# A nanobody interface on a bacterial RidA family protein

The target, a bacterial RidA family protein: MLEHRNPRTLRQPTGTYSQVVTARGGTTVYVAGQVATDPSGAIVGEGDLGAQAGRVFANLRAALEAAGAAPSHVAKLTIYVVGLRAESRDLVNAELREMFGDRPPANTLLGVESLARPEYLLEIDAVAVLD

The starting binder, a 118-residue nanobody: QVQLVESGGGLVQPGGSLRLSCAASGFTESLGMMNWYRQVPGQGLEWVTSITRGGYAVYADSVKGRFTVSRDNPKSTVSLQMNSLKPEDTGVYYCMARERTSPPPQHWGQGTQVTVSS

The site lay mainly on two helical stretches of the target, G50 to E65 and E87 to M99, with loop residues such as D48 alongside. It mixed charged side chains with nonpolar ones such as A58, L91 and A94. Numbering is sequential along each chain, not by an antibody scheme.

All structures were computed, and every binding outcome is a prediction from the modelled interface, not a measurement. Each trial was compared with the reference, the best design up to that point.

## CDR2 and CDR3 across the two helices

Trial 1. The S50P, G54D, P103D variant showed better predicted binding. In the binder's CDR2, P50 packed on target L91, which serine had only grazed, and D54 formed a salt bridge with target R97, where glycine had made no steady contact. In CDR3, D103 paired with target R55. Placing acids opposite arginines plausibly helped, though no substitution was tested alone. This variant became the reference.

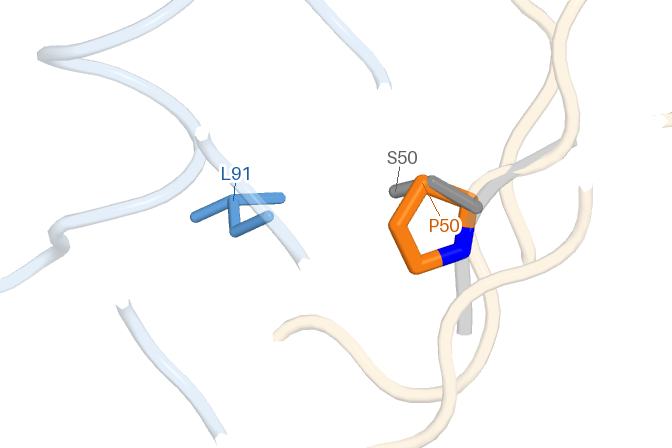
S50P beside target L91, with the old side chain in gray, the new one in orange and the target in blue. Only one of the repeated predictions is pictured each time, with dashes for its possible hydrogen bonds; the text follows the consensus of the predictions, so the two can differ.

Trial 2. With V58N and S102P applied, binding was predicted to weaken sharply. Binder V58 had packed on target D90 and L91, while S102 had lain against target R61 and hydrogen-bonded to E65. Asparagine made a nonpolar contact polar, and proline removed a hydroxyl. The variant could not be placed reliably on the target, so either explanation remained an inference.

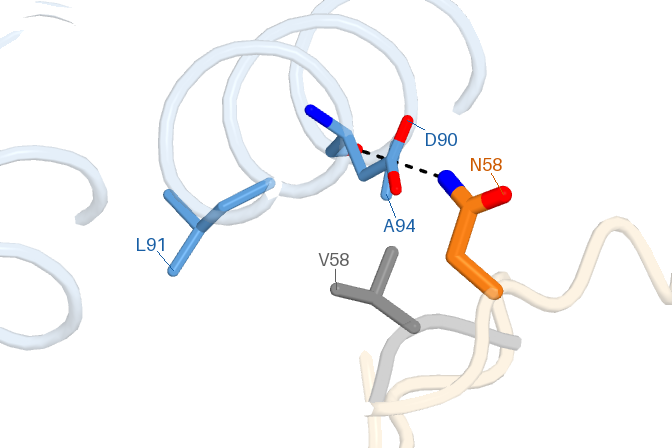
V58N with target D90, L91 and A94.

Trial 3. The complex bearing P50A, R100Q and P104A was predicted to be tighter than the reference. Binder R100 had scarcely reached target E98, whereas Q100 packed against it and hydrogen-bonded to it, backbone included. The shorter, neutral amide may have fitted this spot better. The alanines gave up the prolines' packing on target L91 and A58, and binder D103 traded its salt bridge with target R55 for a backbone hydrogen bond. All three substitutions were carried forward.

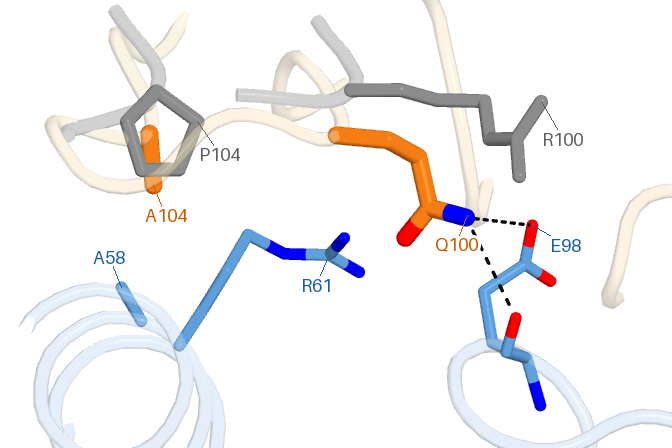
R100Q and P104A with target A58, R61 and E98.

Trial 4. Against the new reference, Y56L and T101Y greatly lowered predicted affinity. Binder Y56 had spread across target N93, A94 and R97, and leucine no longer reached N93. Y101 only brushed target R61, gaining nothing over threonine, and binder D103 lost its hydrogen bond to target R55. Losing the broad ring at 56 was one possible cause.

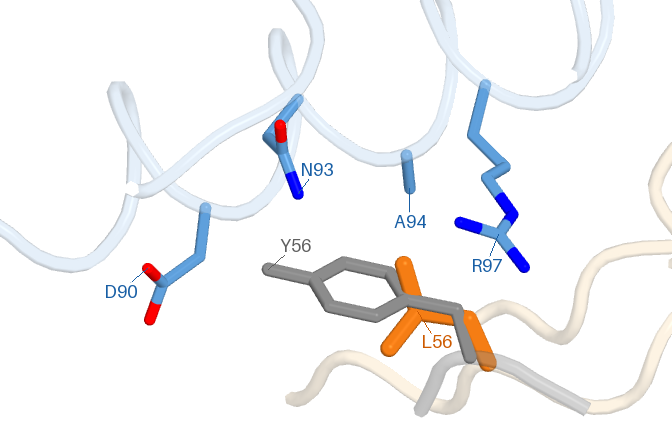
Y56L with target D90, N93, A94 and R97.

## CDR1 and CDR2 around target A94 to E98

Trial 5. According to the model, G32W with D54A likely diminished binding. Binder W32 packed on target E98, which glycine had hardly touched, but A54 lost both the packing and the salt bridge with target R97. The added bulk apparently did not make up for the missing charge pair.

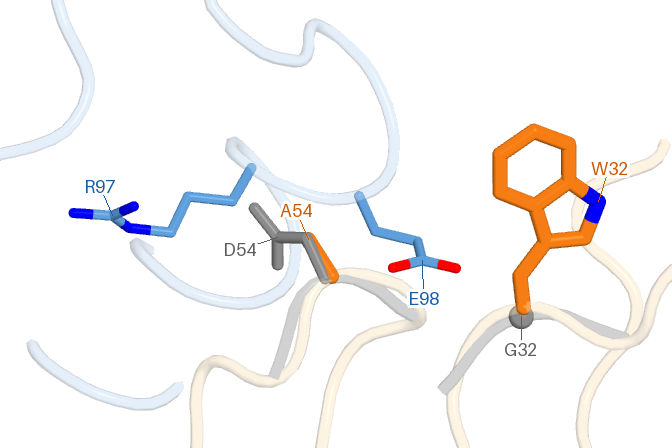
G32W and D54A with target R97 and E98.

Trial 6. Once M33R, D54G and V58I were introduced, the binder was predicted to bind far more loosely. No dependable pose emerged. Binder M33 had lain over target A94, E95 and E98, and although arginine might seem suited to those acids, it put a charge against the alanine. G54 could not pair with target R97, and I58 added bulk where valine had met target D90 and A94. Any of these could have contributed.

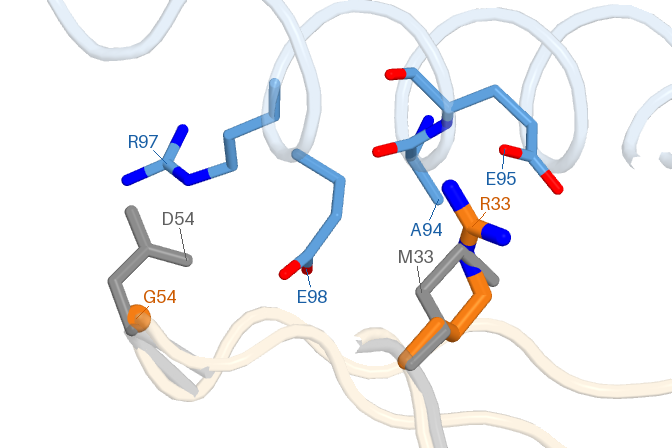
M33R and D54G with target A94, E95, R97 and E98, the variant laid onto the reference pose.

Trial 7. The M33K, T52H, Q100K variant showed much poorer predicted binding. Its placement on the target was again uncertain. Histidine may have crowded target A94, where binder T52 had packed, and the lysines replaced the methionine's nonpolar surface and the glutamine's hydrogen bonds to target E98. Adding positive charge near this acidic patch was evidently not enough.

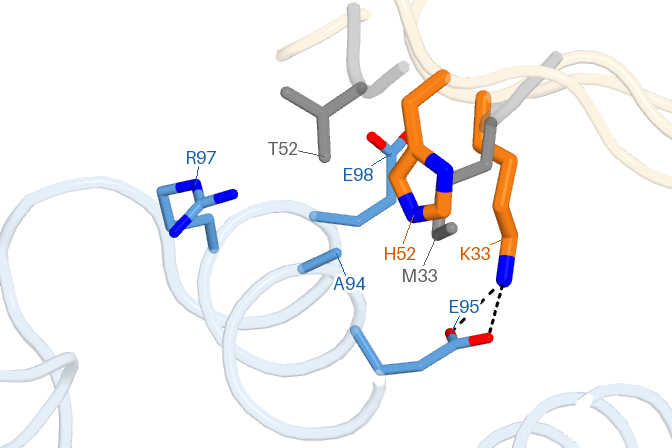
M33K and T52H with target A94, E95, R97 and E98.

## CDR3 near target R61 and E65, with CDR2

Trial 8. When V58A, Y59F and S102P were applied, binding was expected to weaken. The binder's smaller A58 kept target D90 but lost A94, and F59 stayed as marginal to target E87 as tyrosine had been. P102 retained target A62 but lost the R61 packing and E65 hydrogen bond. The losses at 58 and 102 were the likelier causes.

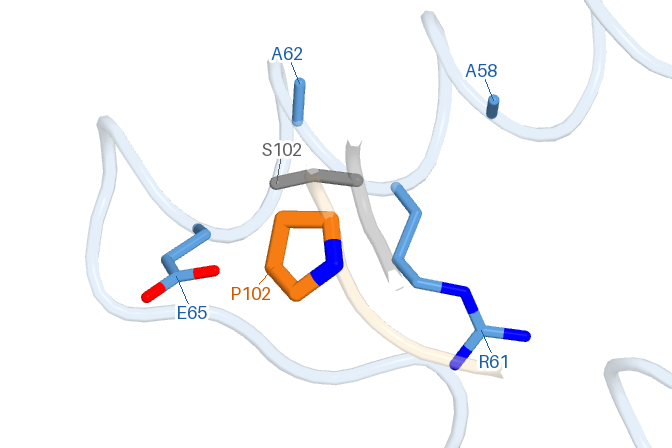
S102P with target A58, R61, A62 and E65.

Trial 9. The complex bearing Y56E and S102F was likely far looser than the reference. The model found no convincing pose. Glutamate removed the binder's ring from target N93, A94 and R97, while phenylalanine put a large side chain with no hydroxyl where serine had fitted against target R61, A62 and E65. Poor shape fit at either position was plausible.

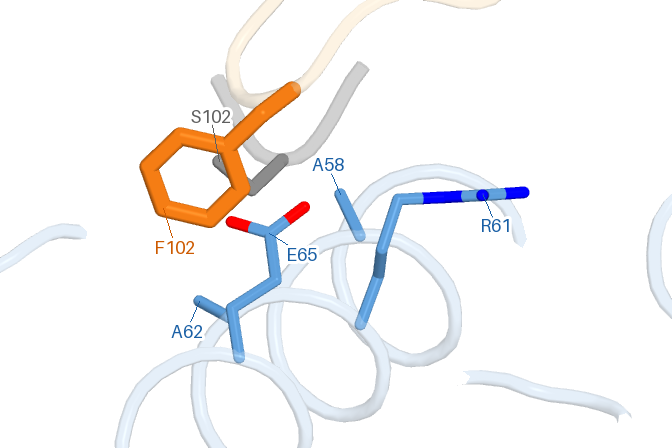
S102F with target A58, R61, A62 and E65, the variant superposed on the reference pose.

Trial 10. Relative to the reference, R53H, T101N and S102G lowered predicted affinity. Binder H53 kept the contacts with target E98 and added a hydrogen bond, and N101 remained peripheral. G102, however, made no steady contact, and neighbouring D103 lost its hydrogen bond to target R55. This suggested that position 102 needed more than smallness.

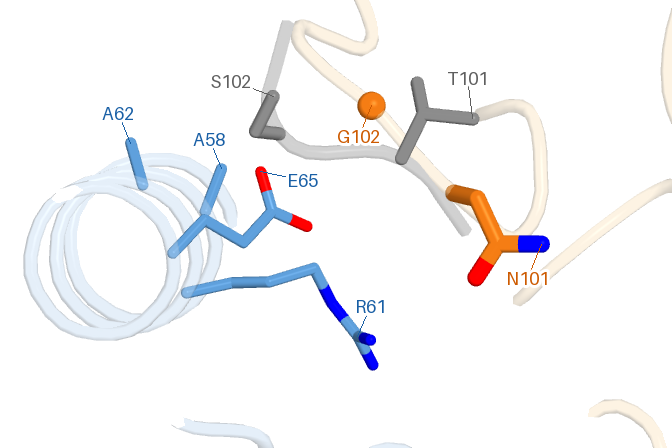
S102G and T101N with target A58, R61, A62 and E65.

## The loops around target E95 and E98

Trial 11. By the model's account, M33I, T52S and Q100R likely reduced binding. Binder I33 covered the same target residues as methionine, but S52, lacking threonine's methyl, slipped from target A94. R100 formed a salt bridge with target E98 in place of glutamine's packing and hydrogen bonds. The result was consistent with trial 3, though again the effect of position 100 was not isolated.

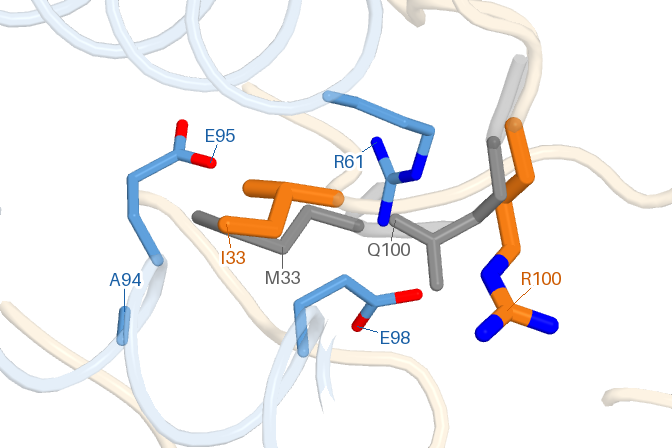
M33I and Q100R with target R61, A94, E95 and E98.

Trial 12. With G32N, D54P and R98W in place, the binder was predicted to hold the target far more loosely. No pose was trustworthy. Binder R98 had packed on target G54 and paired with E95, and binder D54 had paired with target R97. Neither tryptophan nor proline could sustain a salt bridge, which probably mattered more than the change at the barely engaged position 32.

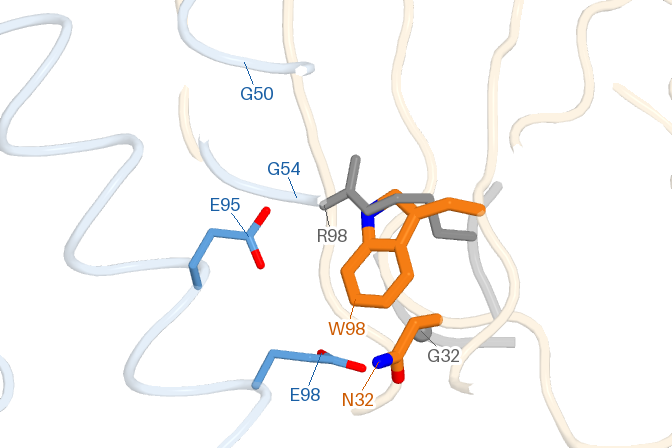
R98W and G32N with target G50, G54, E95 and E98.

## The rim of the interface and the CDR2 and CDR3 loops

Trial 13. The S30R, Y59I variant showed better predicted binding. Binder position 30 made no steady contact before or after, and position 59 still only skimmed target E87. Elsewhere, binder M33 gained a backbone hydrogen bond to target E98 and T52 packed on it. Binder D54 came close to that acid's like charge, however, and K64 lost its salt bridge with target D90. These mixed shifts did not explain the gain. The variant became the reference.

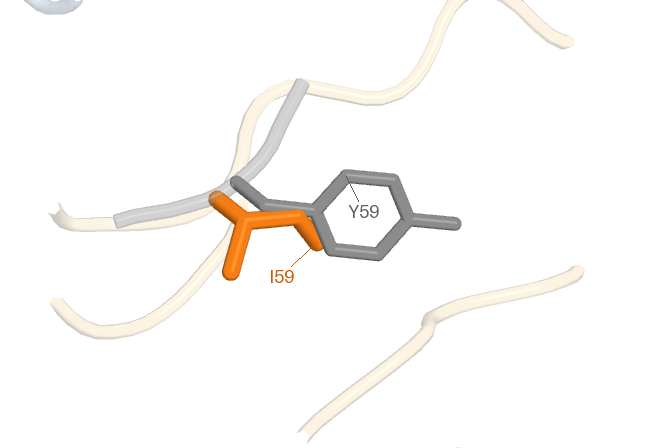
Y59I, with no target residue near enough to be drawn.

Trial 14. With R53L, D54E and S102P applied, binding was expected to weaken greatly. Binder L53 kept the backbone hydrogen bond to target E98, and E54 kept the salt bridge with target R97. P102 fell almost out of contact with target R61, A62 and E65, and binder Q100 lost its bond to the backbone of target E98. The visible damage lay in CDR3.

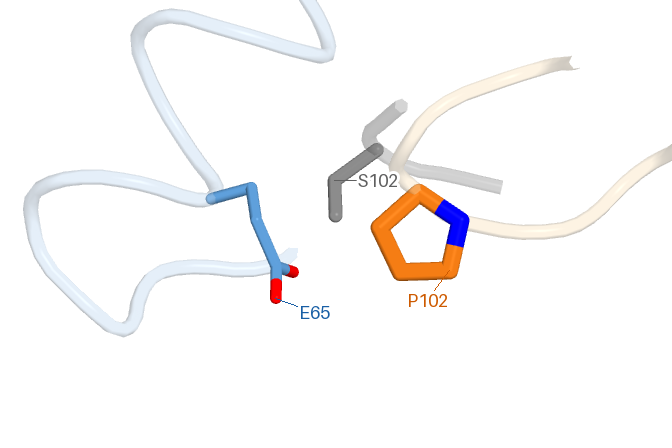
S102P with target E65, the earlier binder laid onto the new pose.

Trial 15. The complex bearing D54E, Y56W and S102P was likely much looser than the reference. Binder E54 again paired with target R97. W56 lost tyrosine's packing on target A94 and its hydrogen bond to N93, so a larger ring did not mean better coverage. P102 packed on target R61 and E65 but had no hydroxyl to donate, and binder Y37 lost its bond to target D48. The lost hydrogen bonds may have accounted for the drop.

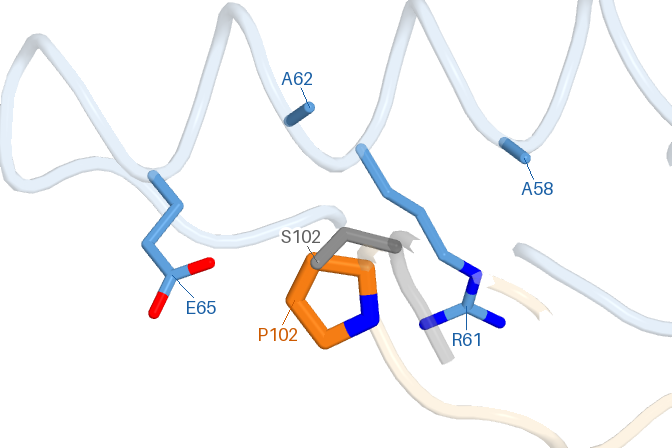
S102P with target A58, R61, A62 and E65.

Trial 16. Taking the reference as baseline, D54E, R98G and S102T sharply lowered predicted affinity. The model could not settle on a pose. Glycine removed the binder arginine that had paired with target E95, a likely cause. The other substitutions preserved an acid and a hydroxyl, but their extra bulk could not be ruled out.

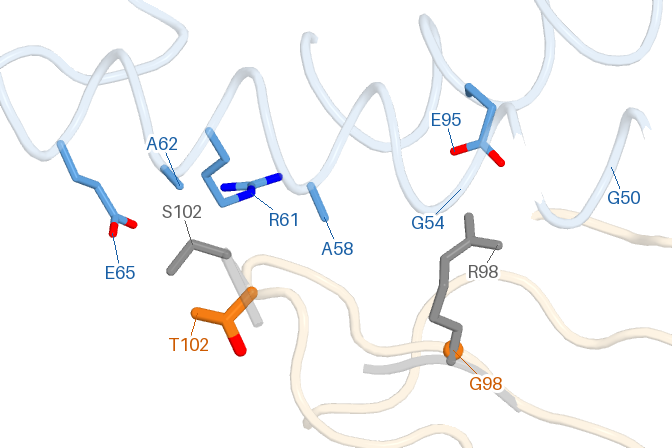
S102T and R98G with target G50, G54, A58, R61, A62, E65 and E95, the variant overlaid on the reference pose.

Trial 17. In the model, M33L with A104P likely diminished binding. Binder L33 packed on target E98 but lost methionine's contacts with A94 and E95 and its backbone hydrogen bond. P104 regained target A58, and binder D103 returned to a salt bridge with target R55 at the cost of its backbone bond. The reduced coverage at 33 may have outweighed those gains.

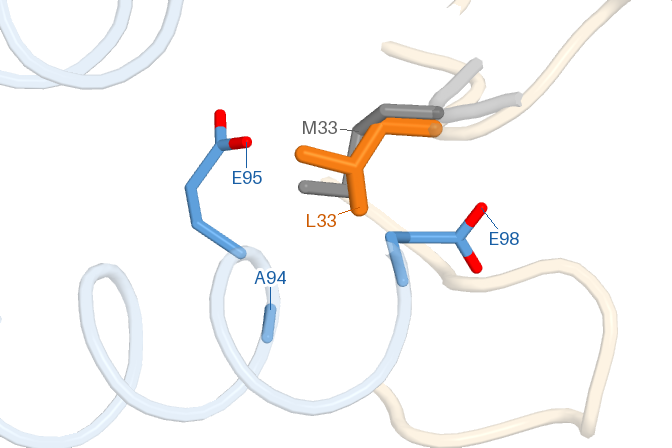
M33L with target A94, E95 and E98.

## What the predictions favor

The best design came from trial 13 and carried S30R, S50A, G54D, Y59I, R100Q, P103D and P104A. It was predicted to bind far better than the start, with moderate confidence in the modelled interface.

Its sequence: QVQLVESGGGLVQPGGSLRLSCAASGFTERLGMMNWYRQVPGQGLEWVTAITRDGYAVIADSVKGRFTVSRDNPKSTVSLQMNSLKPEDTGVYYCMAREQTSDAPQHWGQGTQVTVSS

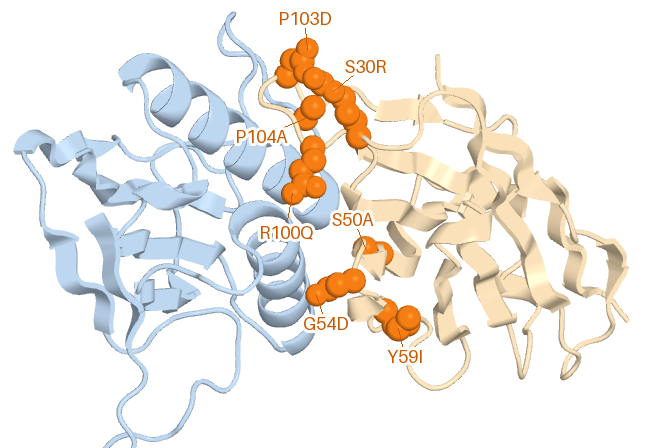
The whole final complex, with the target in pale blue, the binder in pale orange and side chains that differ from the start as orange spheres.

Because substitutions came in groups, these preferences are inferences. The predictions favored oppositely charged partners at specific spots: binder D54 for target R97 and binder R98 for target E95. Around target D90 to A94, they favored close packing by binder M33, T52, Y56 and V58, with the tyrosine also hydrogen-bonding to target N93. In CDR3, they favored a neutral amide, Q100, at target E98, a small hydroxyl, S102, at target E65, and D103 beside target R55. The binder's framework also took part, though it was not varied at these positions: Y37 bonded to target D48, W47 packed on E87 and L91, and D61 paired with R85.

The predictions argued against a positive charge at binder position 33, removing the charge at 54 or 98, and resizing the side chains at 52, 56 or 58. Every variant that replaced S102 also fared worse, as did those with glutamate at 54, even where its salt bridge survived.